Mutations in an antibody Fv modelled against HypA

The target was the bacterial hydrogenase maturation factor HypA, a protein that helps deliver nickel to [NiFe] hydrogenases.

Target sequence: MHEYAVTKGLIAIAVEEARKAGASKITLIRLVIGDLSTVIDESVQMYFDMLSEGTVAHGSKLEFRRVSARFHCKDCGIEFEKPKIGFDCPKCGKMGMLTDSGKEFYIESMEIE

The starting binder was an antibody Fv of 241 residues.

Starting sequences: VH: QVQLVQSGAEVKKPGSSVKVSCKASGGSISTFAISWVRQAPGQGLEWMGWIFAVFGSINYAQKFQGRVIITADESSNTAYMELNSLKSEDTAVYYCAKMAFFPLKKSTLRLVLVMDIWGQGTMVTVSS VL: DIVLTQTPLSLPVSLGDQASISCRSSQSLVDSDGNTYLHWYLQKPGQSPKLLIYKASNRDSGVPDRFSGSGSGTDFTLKISRVEAEDLGVYFCSQTLQIRSITFGAGTKLELK

The site comprised a helical face running from V6 to A21, a strand from F105 to I112, and the loop around D100 and E104. Antibody residues are marked HC (heavy chain) or LC (light chain) and numbered sequentially along each chain; unmarked residues belong to HypA. Initially, HC CDR-H2 lay against the helix and Y106, HC CDR-H3 paired with the strand through backbone hydrogen bonds, and LC CDR-L3 reached Y106 and the loop.

All structures and outcomes here were computed, and none was tested by experiment. Each trial was made from, and compared with, the best design so far, termed the parent.

(1) HC V54T, in CDR-H2, left predicted binding unchanged. Valine rested against G9 of the helix, and threonine did the same. The two side chains have nearly the same shape, and the added hydroxyl found no evident partner. The parent was retained.

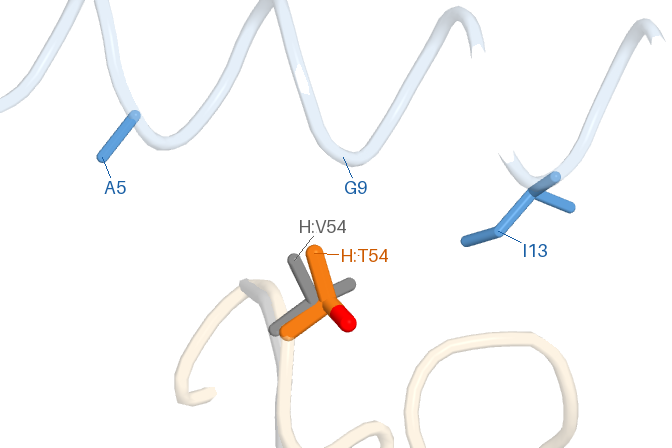
HC V54T beside target A5, G9 and I13, with the old side chain in gray, the new one in orange and target residues in blue. Here and below, any dashes link polar atoms that lie close in one sampled model; the description keeps to bonds found in a majority of the models.

(2) With HC L109M, in CDR-H3, the design scored level with the parent and was not kept. Leucine lay between helix and strand, contacting E17, A21, M110 and I112, with its backbone hydrogen-bonded to M110. Methionine preserved all but the E17 contact, while HC F55 gained one with I107. A flexible hydrophobic side chain of similar size apparently suited this space equally well.

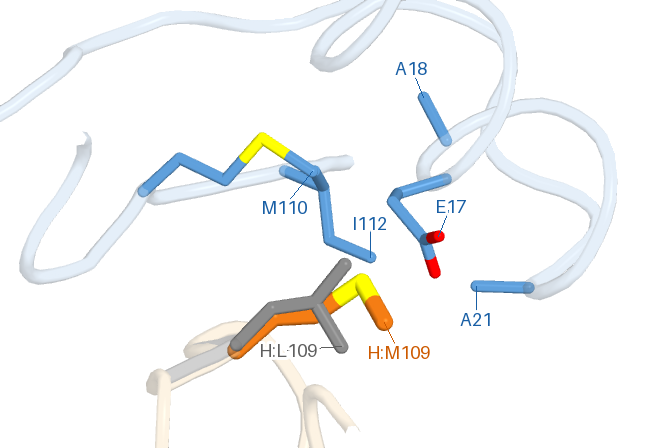
HC L109M with target E17, A18, A21, M110 and I112.

(3) HC W109, introduced by the mutation HC L109W, was predicted to diminish binding greatly. The model no longer placed the antibody reliably, so no new contacts could be assigned. The large, rigid indole probably could not fit where leucine had sat, and may have disturbed the backbone pairing with M110. The mutation was discarded.

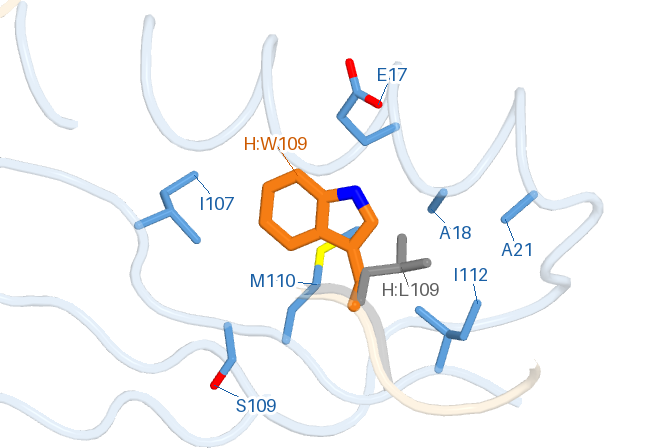
HC L109W with target E17, A21, M110, I112 and their neighbours.

(4) The CDR-H3 mutation HC T108I made no appreciable difference to predicted affinity. Threonine lay against E111 and hydrogen-bonded to it, whereas isoleucine only grazed M110, E111 and I112. That hydrogen bond therefore seemed dispensable, perhaps because water competes for it. The parent stayed as it was.

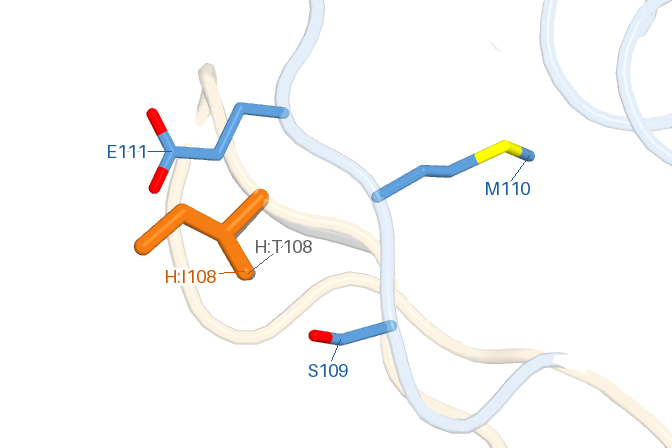
HC T108I with target S109, M110 and E111.

(5) HC L109Y came out plainly behind in the prediction and was rejected. As with tryptophan, leucine's well-defined contacts gave way to an uncertain binding mode. Since methionine had been tolerated, the space beside A21, M110 and I112 appeared to accept aliphatic side chains but not bulky aromatic rings.

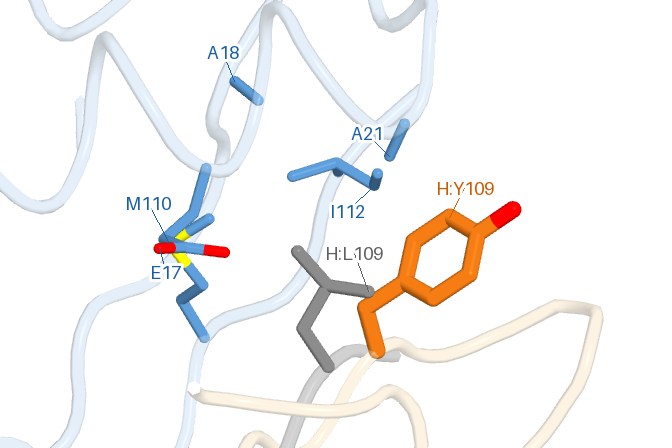
HC L109Y with target E17, A18, A21, M110 and I112.

(6) Together, HC N59R in CDR-H2 and HC S107R in CDR-H3 scored about the same as the parent. HC N59 had brushed D100, and arginine came only loosely near D100 and E104, forming no salt bridge. HC R107 kept serine's backbone hydrogen bond with I112, which needs no particular side chain. Elsewhere, HC W50 gained contact with Y106 and HC V54 lost G9. Neither mutation was carried forward.

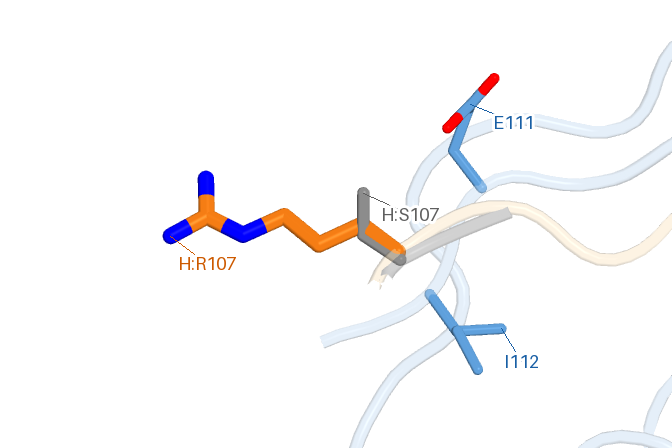
HC S107R with target E111 and I112.

(7) Predicted binding was unchanged by HC S30P, in CDR-H1. Serine had only a marginal contact with I13, and proline had no consistent contact at all, although HC F55 again reached I107. The position seemed too peripheral to matter, and serine was retained.

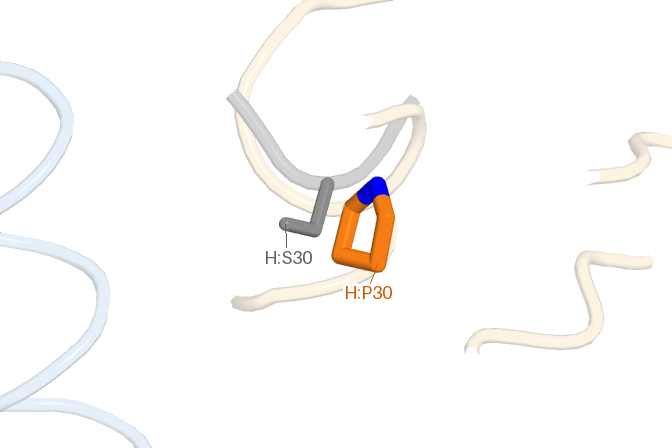
HC S30P, with no target residue close enough to be drawn.

(8) Combining HC S30D with LC R100G, in CDR-L3, left the design neither ahead nor behind in the prediction. Aspartate skimmed I13 as serine had. Glycine, however, gave up arginine's contacts with D100 and S101 and its salt bridge with E104. Either that salt bridge contributed little or the other mutation offset its loss; the trial could not distinguish these. The pair was dropped.

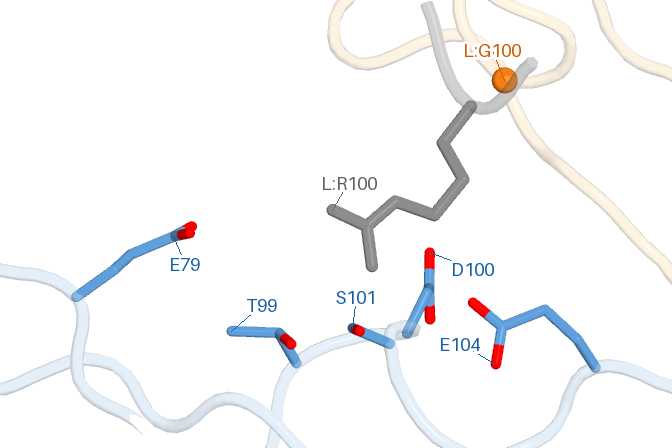
LC R100G with target E79, T99, D100, S101 and E104.

(9) HC T31R, in CDR-H1, was predicted to boost binding plainly. Threonine had scarcely reached I13, whereas arginine lay against both A12 and I13. No salt bridge appeared, so the benefit probably came from its long aliphatic stem covering the helix. HC F55 also gained I107 and HC V54 lost G9, but both shifts had occurred in neutral trials. This design became the parent.

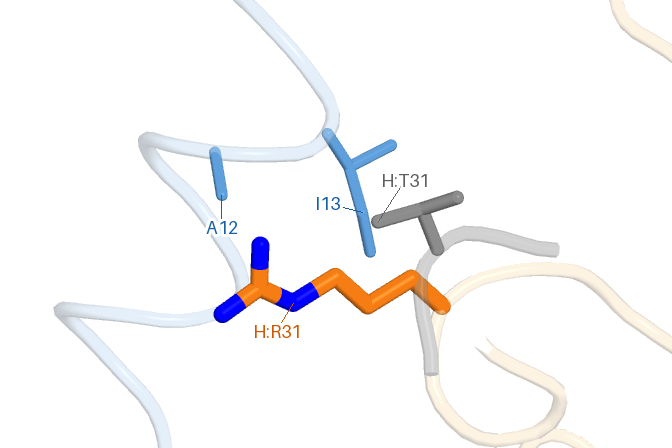
HC T31R with target A12 and I13.

(10) For HC L109Y paired with LC I99S, predicted affinity was far lower, and both were discarded. In the parent, HC L109 lay between helix and strand, and LC I99, in CDR-L3, rested against Y106; the variant could not be positioned with any certainty. Tyrosine had already been unfavourable alone. Losing the hydrophobic contact with Y106 may have added to the cost, but LC I99S was not tried separately.

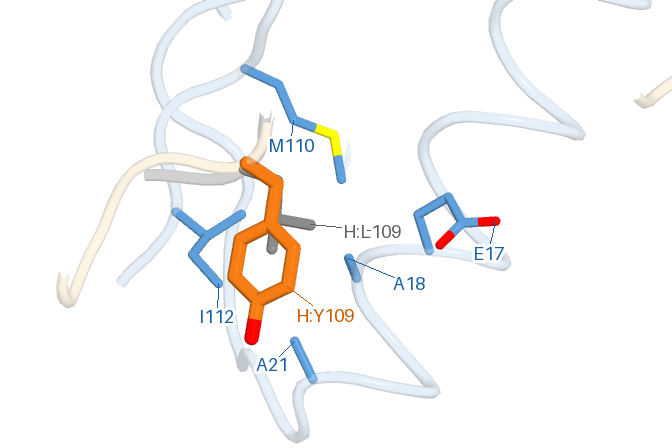
HC L109Y with target E17, A18, A21, M110 and I112.

(11) The combination of HC A33M in CDR-H1 and HC G56E in CDR-H2 scored plainly above the parent and replaced it. Neither alanine nor methionine had a persistent target contact. Glycine had brushed K103, and glutamate instead brushed H2. These contacts did not explain the gain, and neither mutation could be credited individually.

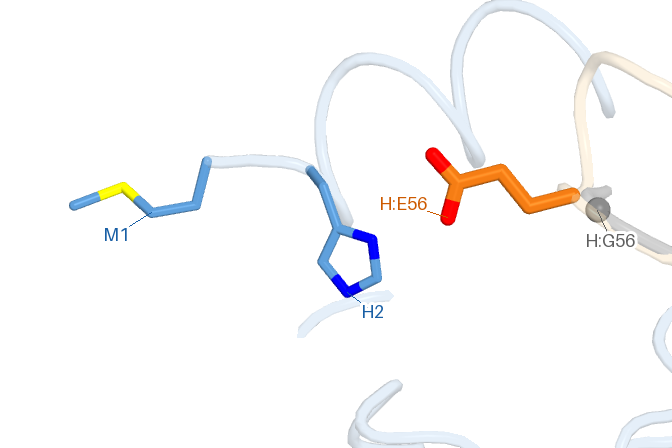
HC G56E with target M1 and H2.

(12) Predicted binding was greatly improved by HC F101T, in CDR-H3. Phenylalanine had lain against E17 and I107. Threonine gave up I107 but stayed against E17 and hydrogen-bonded to it, and a small hydroxyl-bearing side chain plausibly suited this carboxylate better than an aromatic ring. The interface also shifted: HC M33 gained contact with Y106, and HC W50 with E104 and Y106. Meanwhile HC R31 lost A12, HC F55 lost I107, and HC Y60 lost a backbone hydrogen bond to D100. Removing the ring may thus have let the antibody settle more closely around Y106. The mutation was carried forward.

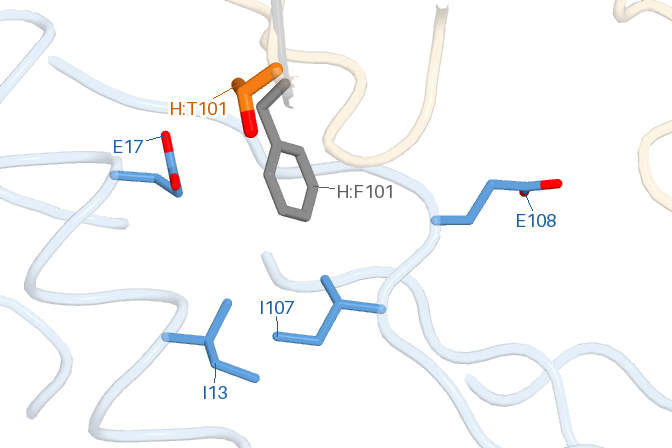
HC F101T with target I13, E17, I107 and E108.

(13) HC F55I, in CDR-H2, came out far behind in the prediction. Phenylalanine spanned helix and strand, contacting V6, G9, L10, I13, F105 and Y106; isoleucine no longer reached G9 or I13. HC V54 picked up those residues and HC E56 hydrogen-bonded to H2, but HC R31 lost I13, HC M33 lost Y106 and HC W50 lost E104. A smaller, branched side chain apparently could not fill this broad hydrophobic groove. Phenylalanine was retained.

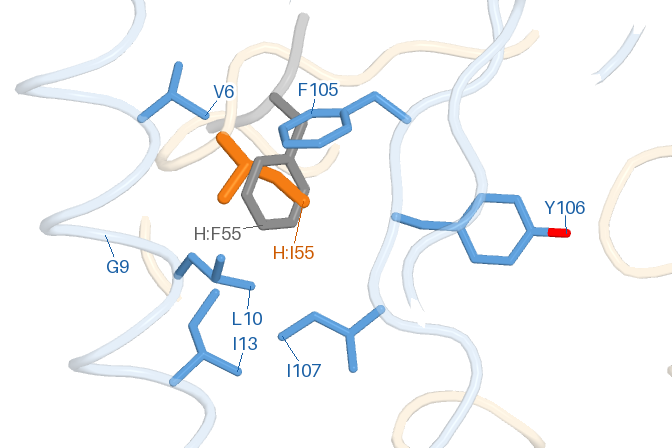
HC F55I with target V6, G9, L10, I13, F105, Y106 and I107.

(14) After HC V112E, in CDR-H3, predicted affinity was essentially unaltered. Valine had contacted Y106, whereas glutamate merely grazed I107. HC R110 gained a hydrogen bond to the E108 backbone, and LC R100 one to S101. Against this, HC K98 came near the like-charged K20, and HC W50, HC L109 and HC L111 lost contact with E104, M110 and E17, respectively. These changes may have cancelled out, and the parent stood.

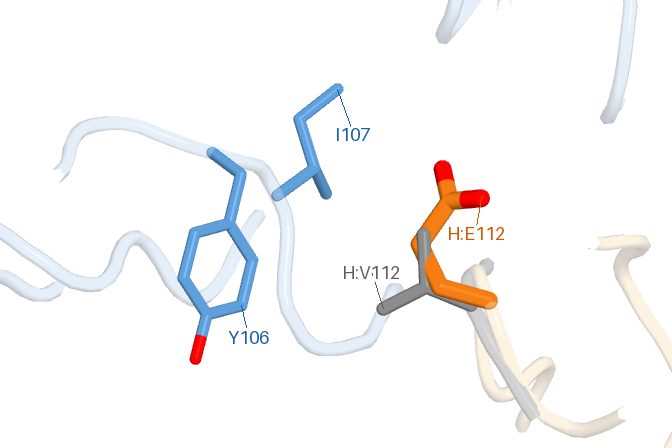
HC V112E with target Y106 and I107.

(15) HC I58L, in CDR-H2, scored on a par with the parent and was not adopted. Leucine made firmer contact with D100 than isoleucine had, but a hydrocarbon side chain presumably gained little from lying against a carboxylate.

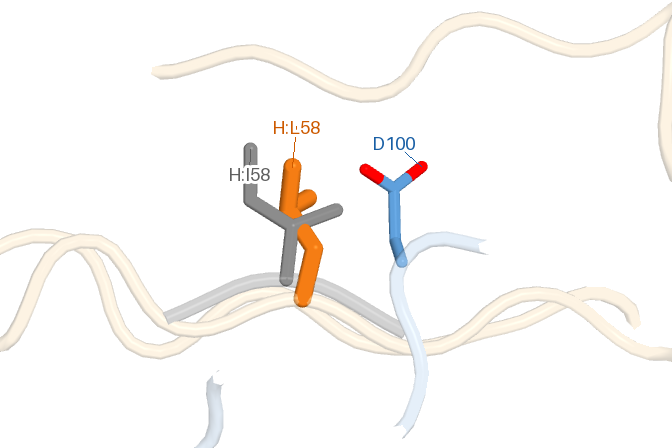
HC I58L with target D100.

The best design was that of trial 12, carrying HC T31R, A33M, G56E and F101T with an unaltered LC. It scored far above the starting design, and its interface was predicted with confidence.

Final sequences: VH: QVQLVQSGAEVKKPGSSVKVSCKASGGSISRFMISWVRQAPGQGLEWMGWIFAVFESINYAQKFQGRVIITADESSNTAYMELNSLKSEDTAVYYCAKMATFPLKKSTLRLVLVMDIWGQGTMVTVSS VL: DIVLTQTPLSLPVSLGDQASISCRSSQSLVDSDGNTYLHWYLQKPGQSPKLLIYKASNRDSGVPDRFSGSGSGTDFTLKISRVEAEDLGVYFCSQTLQIRSITFGAGTKLELK

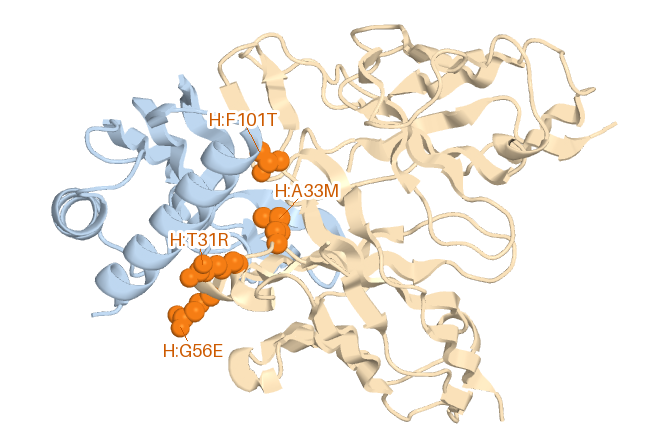
The final complex, with the target in pale blue, the binder in pale orange and side chains that differ from the start as orange spheres.

Overall, the predictions favoured a binder anchored at two hydrophobic sites between helix and strand. The groove around L10, I13, F105 and Y106 preferred the phenylalanine of HC F55, while the space beside A21, M110 and I112 called for leucine or methionine at HC 109. Backbone pairing of HC 107, 109 and 111 with the strand persisted in the final design, as did the salt bridge from HC R110 to E108. Also favoured were threonine at HC 101, hydrogen-bonded to E17, and a long arginine at HC 31, covering I13. HC M33 and HC E56 were supported only as a pair. Mutations at HC 30, 54, 58, 108 and 112 changed little, and an arginine placed near the acidic loop brought no evident gain. The predictions argued against bulky aromatics at HC 109, a smaller branched side chain at HC 55, and a phenyl ring against E17.